User: The target is Helicase C-terminal domain-containing protein, from Candidatus Uhrbacteria.

Target sequence: MSTGKWYHGRMSHTPTYQCTLFAREFTPHILDIAKRQTHPVVVCVKSKHAVEAIHRAARHCGLRSDRLHANRPTAKQRRAHEAFHTGALDMLVVTPRALADWPLSCCHTALLAGAIDADAYQTAALSAPRHILILRTPSQDQAMRDLEATHSVRLLPVSLPRPALVAVAVNLSRSWRGVLRRHRVCSVRV

Starting binder: MTKREKEIKKELKKIYDKNYKNAKKNSKKTGKPYYARKPSKEELEEILNEEAKDFIEEIEELDK

Backbone model:
Amino acid sequence: MSTGKWYHGRMSHTPTYQCTLFAREFTPHILDIAKRQTHPVVVCVKSKHAVEAIHRAARHCGLRSDRLHANRPTAKQRRAHEAFHTGALDMLVVTPRALADWPLSCCHTALLAGAIDADAYQTAALSAPRHILILRTPSQDQAMRDLEATHSVRLLPVSLPRPALVAVAVNLSRSWRGVLRRHRVCSVRV
Amino acid sequence: MTKREKEIKKELKKIYDKNYKNAKKNSKKTGKPYYARKPSKEELEEILNEEAKDFIEEIEELDK
């Protein structure tokens, strides 16, 4: 695969790629990929907090986005799941557990980012995507080797082009946490 | 819409507006685009209403 493009083709089961980034670069790259893809992308991240942060950043950039995690009502999760399959979304942001609870019947590209392990990879692979891309940090070499061994898969290194200037994701998360803090109420006894 | 929801929505709109302004400045400075499609006024209103409700639900869960 040439620099600046990820590999596309049929080599074995699900073609799986890895790209080494600093953690702060994950969201800009996720948004850039979703912007460029003609098919909706599923984005799998470990925590509900990260799911919400990426989803909010996507909406700020004009992407059609929704999300799945355990803290959302079942009706809203069903709605998001349906919207993905009808082509109403550019991206769907999920935790591994939510993806297991809400399997996708059509998935072209799955992005895995952050502290992704072999179980999360297996869950994403069960959705039968055409391609899996793992965004990983330099410190995750052993985790990636463990993933390769567990699933008998080779993670092909790729480079991604520099993302569009959508640094909104980082600042937006911090701003949202500020709103949350200002509106929390300590209990006041009568 | 409750008074609390209106307050949160107002703060969220301020955050959206600030981020949009900053992204536009950076886009002009670097020549890079900053969004796939600018939300319409109606779309932004729907986004802010939903986000305000989601924040209230999260706050209430944390304050239990």

Advisor: All structures and outcomes here are computed predictions, with no experiment to confirm them.

User: What happens to the binder with histidine in place of Tyr16 and isoleucine in place of Glu51?

Advisor: It underperforms in silico, so the start remains the incumbent, the best design so far and the base for new mutations. Tyr16 originally rests on target His60, and Glu51 forms a salt bridge with target Arg59. The variant has no reliable placement; losing that charge pair may contribute.

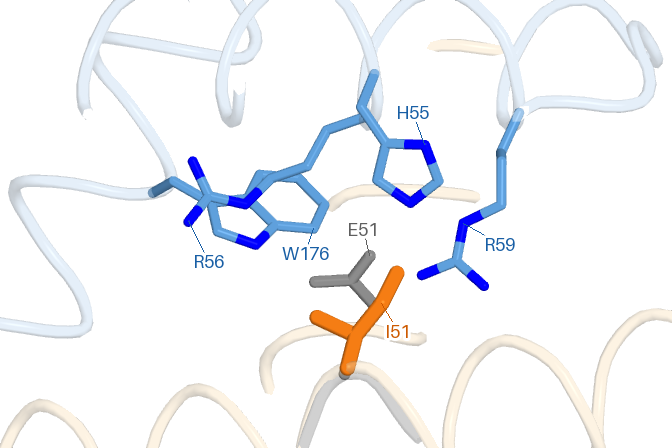
Isoleucine in place of Glu51, overlaid on the earlier pose near target Arg56 and Arg59, with the old side chain gray, the new orange and the target blue. Dashes in these pictures mark polar contacts in a single prediction; the text follows the consensus of the predictions, so the two can differ.

User: And phenylalanine in place of Tyr16, with glutamate in place of Leu62?

Advisor: This is expected to be a weaker binder. Tyr16 meets target His60, while Leu62 lies against target Leu180 and Arg184. Glutamate may suit that partly nonpolar patch poorly, but the new pose is uncertain and either mutation could be responsible.

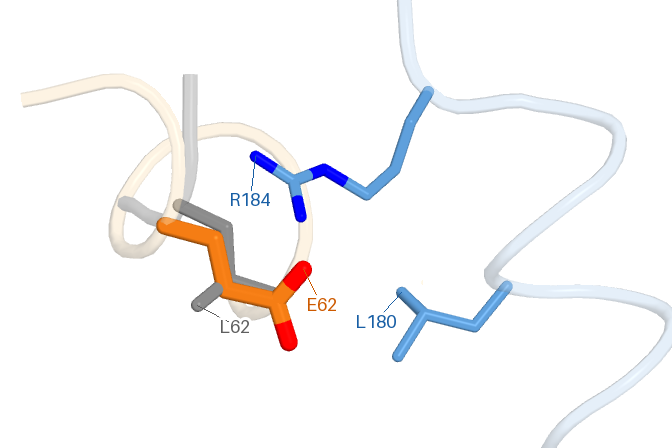
Glutamate in place of Leu62, overlaid on the earlier pose beside target Leu180 and Arg184.

User: What about asparagine in place of Leu12?

Advisor: That step underperforms in silico. Leu12, in the first helix, touches target Trp176, and no dependable pose emerges without it. A polar amide probably covers the aromatic ring less well.

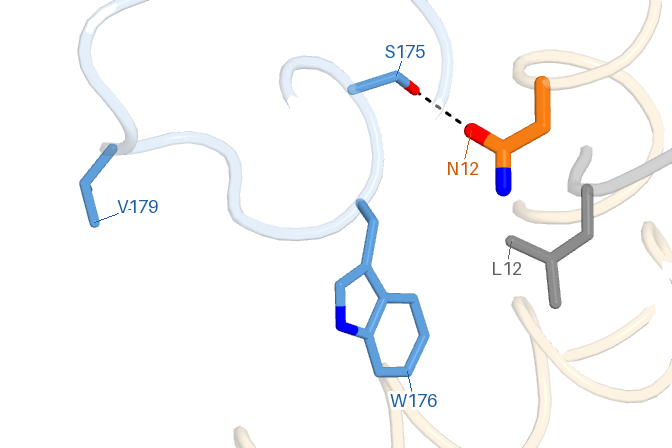
Asparagine in place of Leu12, near target Trp176 and Val179.

User: Isoleucine in place of Asn19?

Advisor: A weaker binder is expected. Asn19 sits against target Val168 and Leu172, yet isoleucine leaves the docking unresolved despite those nonpolar neighbours. The amide's shape or polarity may matter.

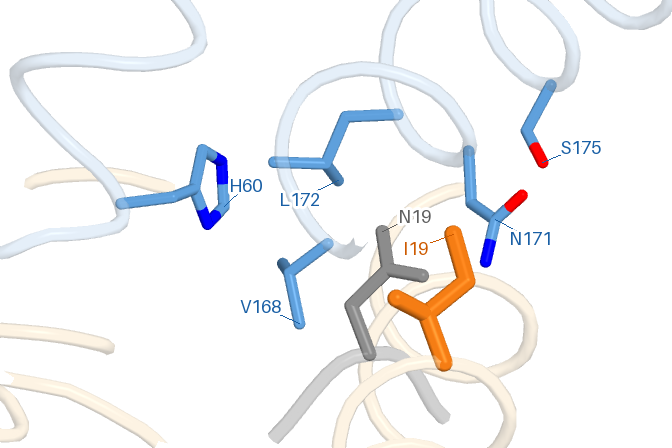
Isoleucine in place of Asn19, near target His60, Val168 and Leu172.

User: Tryptophan in place of Tyr16?

Advisor: It performs about the same in silico, and the incumbent stays. Tryptophan keeps the contact with target His60, adds a hydrogen bond to it and reaches target Arg59. Binder Ala36 and Pro39 lose touch with target Leu63 and Gly62, perhaps cancelling the gain.

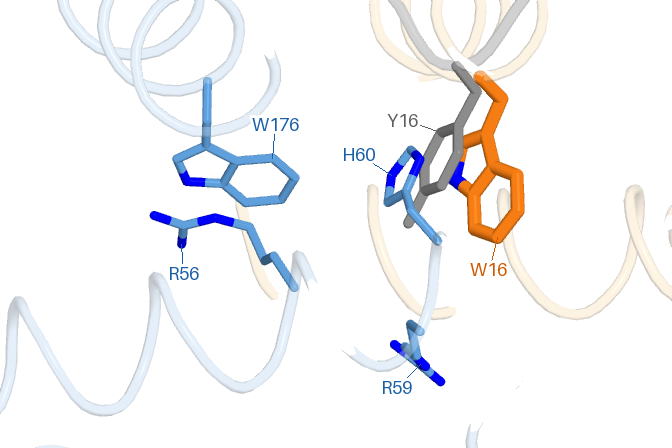
Tryptophan in place of Tyr16, beside target Arg59 and His60.

User: How about lysine in place of Arg4 and arginine in place of Ile59?

Advisor: The pair underperforms in silico. Arg4 hydrogen-bonds to the backbone of target His183, and Ile59 nestles among target Leu180, His183 and Arg184. The variant cannot be placed reliably; lysine's shorter reach or repulsion from target Arg184 could be why.

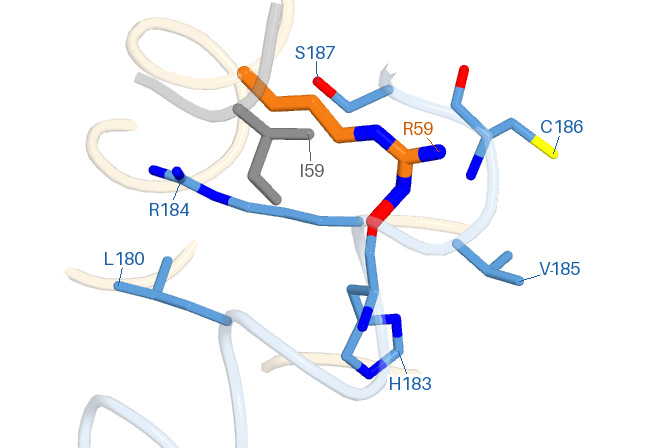
Arginine in place of Ile59, near target Leu180, His183 and Arg184.

User: And just isoleucine in place of Arg4?

Advisor: It is expected to be a weaker binder. Isoleucine's side chain cannot donate the hydrogen bond to target His183's backbone, which may explain why no convincing pose forms.

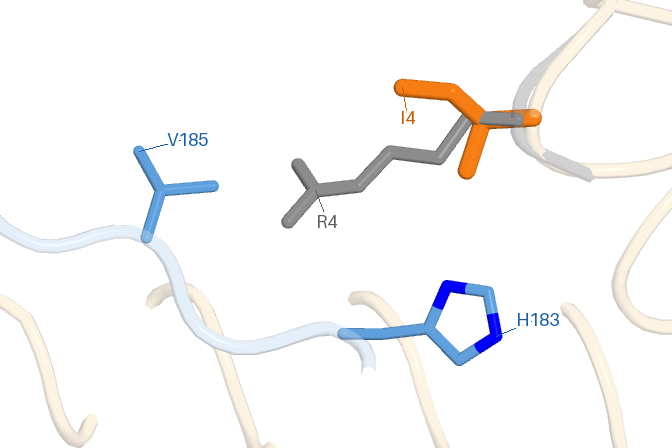
Isoleucine in place of Arg4, overlaid on the earlier pose near target His183 and Val185.

User: What of histidine in place of Asn19, asparagine in place of Tyr20 and leucine in place of Arg37?

Advisor: Together they underperform in silico, with no settled pose. Tyr20 has no consistent target contact, and Arg37 only grazes target Cys61 and Gly62. That makes Asn19, against target Val168 and Leu172, a plausible but unproven source of the loss.

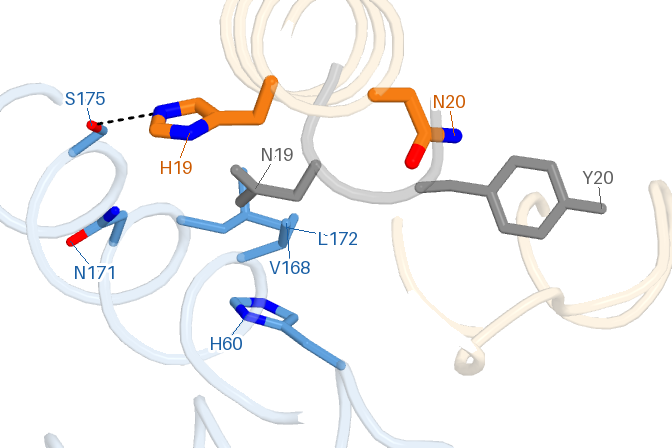
Histidine in place of Asn19 and asparagine in place of Tyr20, near target His60, Val168 and Leu172.

User: Methionine in place of Ile47?

Advisor: This outperforms the start in silico and becomes the incumbent. Ile47, in the second helix, touches target Arg59; methionine reaches target His60 too, probably because it is longer and more flexible. Elsewhere, binder Asp63 gains packing against target Arg184, while binder Asn19 and Pro39 lose target Val168 and Gly62.

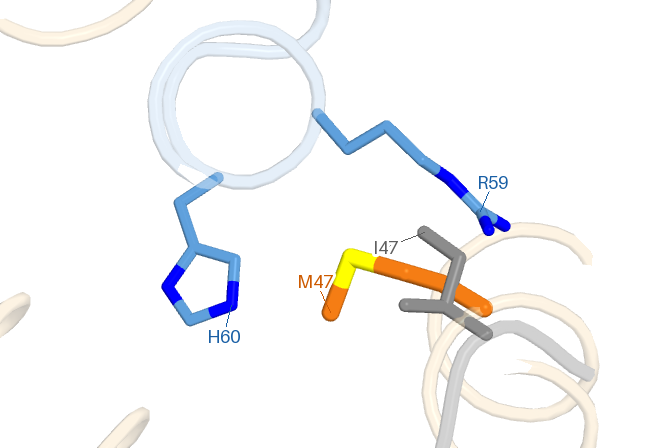
Methionine in place of Ile47, beside target Arg59 and His60.

User: Lysine in place of Glu50, plus tyrosine in place of Phe55?

Advisor: A much weaker binder is expected. Glu50 pairs with target Arg59, and Phe55 sits among target Trp176, Val179 and Leu180. The new pose is unclear, but reversing the charge and putting a hydroxyl into a nonpolar patch could both hurt.

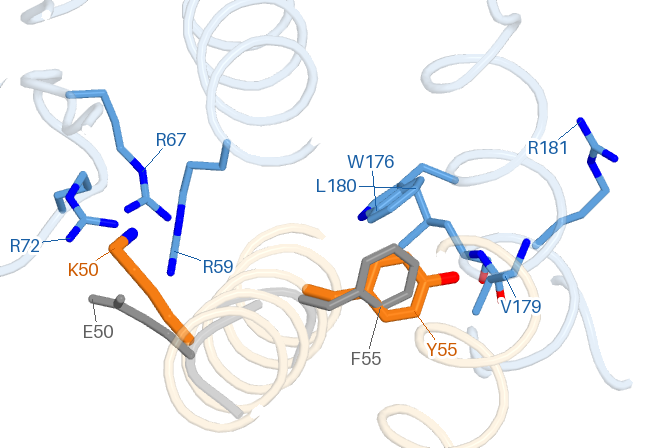
Tyrosine in place of Phe55 and lysine in place of Glu50, overlaid on the earlier pose near target Arg59, Trp176 and Leu180.

User: What about leucine in place of Ala23, glutamate in place of Lys25 and phenylalanine in place of Tyr35?

Advisor: This step underperforms badly in silico. Ala23 brushes target Val166, Lys25 has no stable partner on the target, and Tyr35 leans on target Cys61. With no trustworthy new pose, these contacts do not explain the drop.

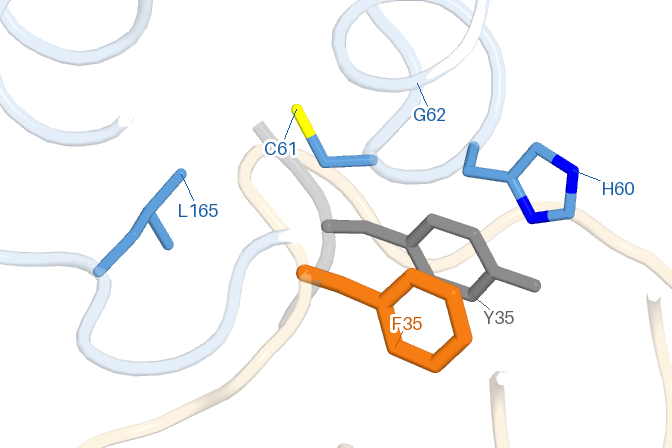
Phenylalanine in place of Tyr35, near target Cys61 and Leu165.

User: Valine in place of Glu11, aspartate in place of Leu12 and isoleucine in place of Asp63?

Advisor: The result is expected to be a far weaker binder. Glu11 and Asp63 form salt bridges with target Arg182 and Arg184, and Leu12 covers target Trp176. Removing both bridges and putting a charge by that ring may together explain the unresolved docking.

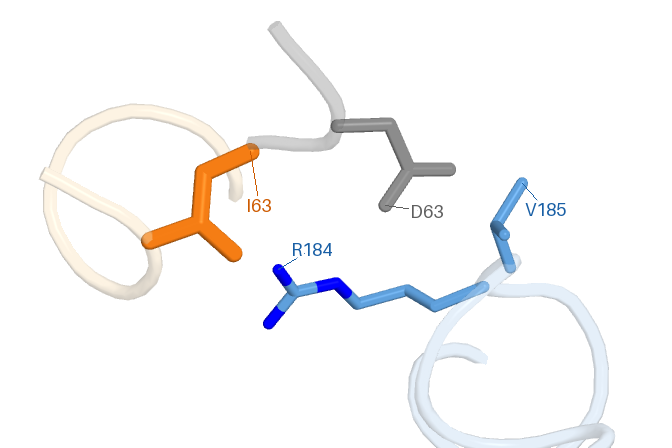
Isoleucine in place of Asp63, overlaid on the earlier pose beside target Arg184 and Val185.

User: Serine in place of Ala23, alanine in place of Pro33 and tyrosine in place of Phe55?

Advisor: In silico, they underperform by a wide margin, with no credible placement. Ala23 skims target Val166, and Pro33 shares a backbone hydrogen bond with it. Alanine might loosen the binder's loop, and tyrosine again brings a hydroxyl toward the patch around target Trp176.

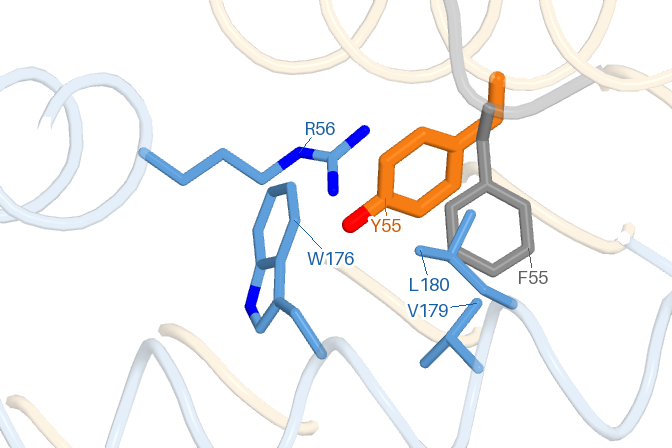
Tyrosine in place of Phe55, near target Trp176, Val179 and Leu180.

User: And leucine in place of Ala23 with phenylalanine in place of Tyr35, keeping Lys25?

Advisor: This underperforms the incumbent in silico. Leucine extends to target Val166, Ala167 and Val168, phenylalanine keeps target Cys61, and binder Asn19 and Tyr20 gain hydrogen bonds to target His60, so the contacts do not explain the loss. It is milder than with glutamate in place of Lys25 included, suggesting that mutation adds harm.

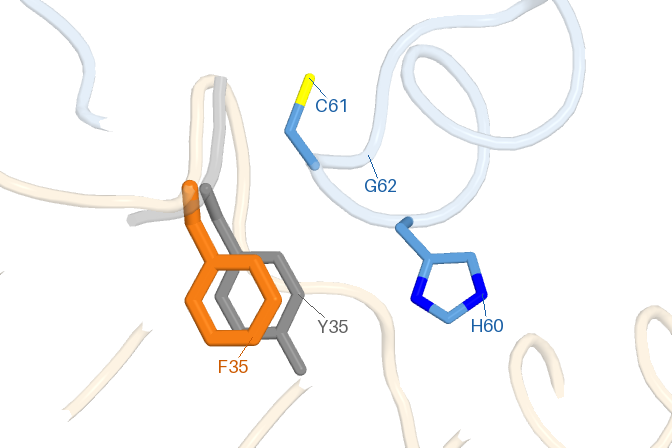
Phenylalanine in place of Tyr35, beside target His60, Cys61 and Gly62.

User: Tyrosine in place of both Phe55 and Asp63?

Advisor: It is expected to be a much weaker binder. The pose is uncertain, and tyrosine cannot reproduce Asp63's salt bridge to target Arg184. All three variants with tyrosine at binder position 55 fall steeply, hinting that the nonpolar patch disfavors a hydroxyl, though none isolates it.

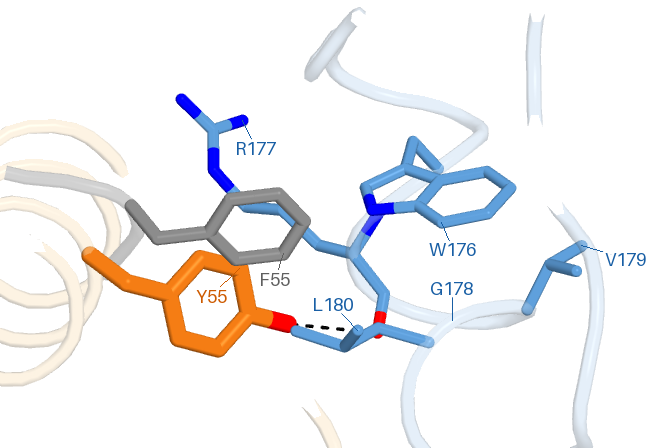
Tyrosine in place of Phe55, beside target Trp176, Val179 and Leu180.

User: Phenylalanine in place of Tyr34 and arginine in place of Met47?

Advisor: These mutations underperform heavily in silico, leaving no clear pose. Tyr34 touches target His60 and Cys61 and hydrogen-bonds to the former's backbone, while Met47 lies on target Arg59 and His60. Losing the hydroxyl or setting a positive charge beside target Arg59 could each be costly.

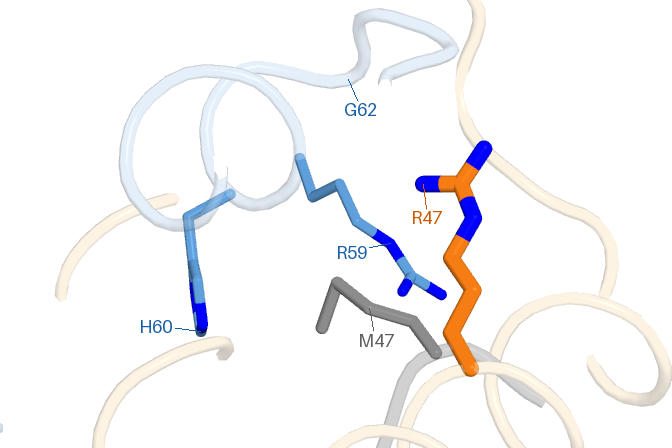
Arginine in place of Met47, near target Arg59 and His60.

User: What about phenylalanine in place of Tyr16, with leucine in place of both Ala23 and Asn26?

Advisor: This is expected to be a far stronger binder, and all three mutations join Met47 in the incumbent. The pose shifts. Phe16 keeps target His60, while binder positions 23 and 26 leave target Val166: Leu23 meets target Cys61 and Val168, and Leu26 meets target Ala164.

Binder Ile8 gains target Val179, and binder Asn19 and Tyr34 gain hydrogen bonds to target His60 and Lys35. Binder Leu12 loses target Trp176, and binder Lys32 loses target Pro163 and Ala164. A better nonpolar fit is plausible, but no single mutation earns the credit, and Phe16 and Leu23 also appear in variants that underperform.

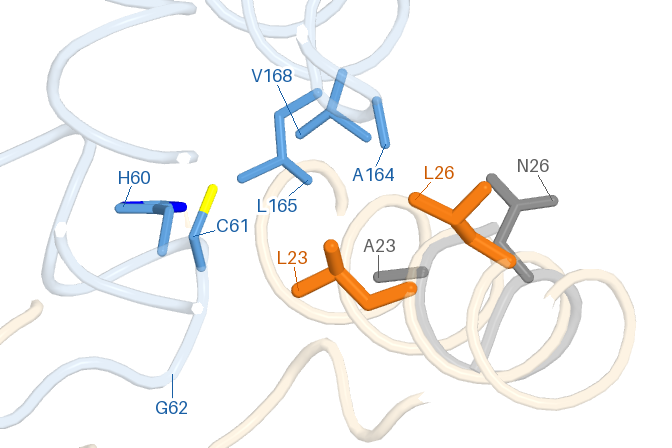
Leucine in place of Ala23 and Asn26, with the old binder overlaid on the new pose, near target Cys61, Ala164 and Val168.

User: Glutamate in place of Lys14 and phenylalanine in place of Tyr35?

Advisor: The pair outperforms the incumbent in silico, and both are kept. Binder position 14 has no lasting target contact either way. Tyr35 only brushes target Lys35, Cys61 and Gly62, whereas phenylalanine settles against target His60, Cys61 and Gly62; binder Tyr34 loses target Ala164. Phenylalanine may suit the shifted pose better than the earlier one, though glutamate could also help by complementing this arginine-rich surface from a distance.

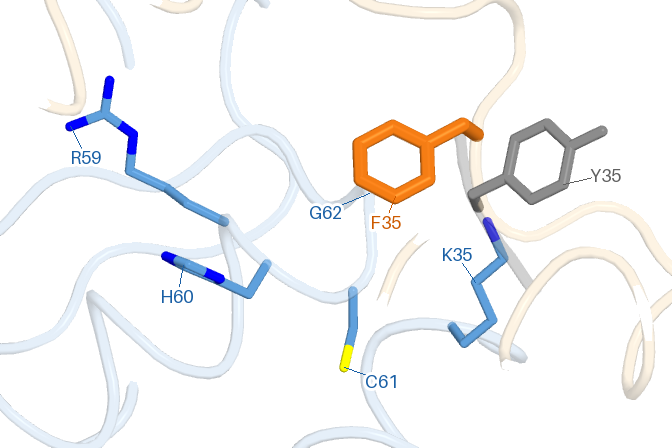
Phenylalanine in place of Tyr35, near target Lys35, His60, Cys61 and Gly62.

User: Which design comes out best, and what does this target want?

Advisor: The best carries Glu14, Phe16, Leu23, Leu26, Phe35 and Met47. Its interface is confidently modelled, and it is expected to be a far stronger binder than the start.

Final binder: MTKREKEIKKELKEIFDKNYKNLKKLSKKTGKPYFARKPSKEELEEMLNEEAKDFIEEIEELDK

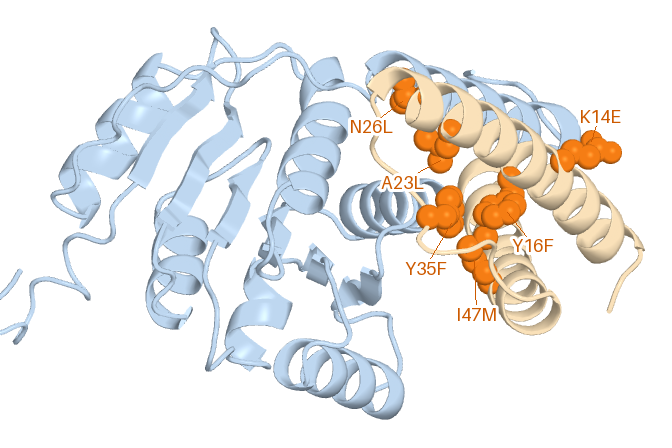
The final complex, with the target pale blue, the binder pale orange and the mutated side chains as orange spheres.

The predictions favor nonpolar side chains around target Arg59 to Gly62: aromatic rings at binder positions 16 and 35, methionine at 47 and leucine at 23, with leucine at 26 reaching target Ala164. Several of these appear to depend on the accompanying mutations. On the target's Trp176 to His183 stretch, they favor the binder's hydrophobic Ile8, Ile15, Phe55 and Ile59.

Around these patches, they favor acids at binder positions 11, 50, 54 and 63, facing target arginines, and hydrogen bonds from binder Arg4 and Asn19 to the target backbone. They disfavor isoleucine at 4 or 19 and, in the starting pose, asparagine at 12. Less certainly, because the mutations come in groups, they argue against positive charge at 47, 50 or 59, tyrosine at 55, and removing the interface acids.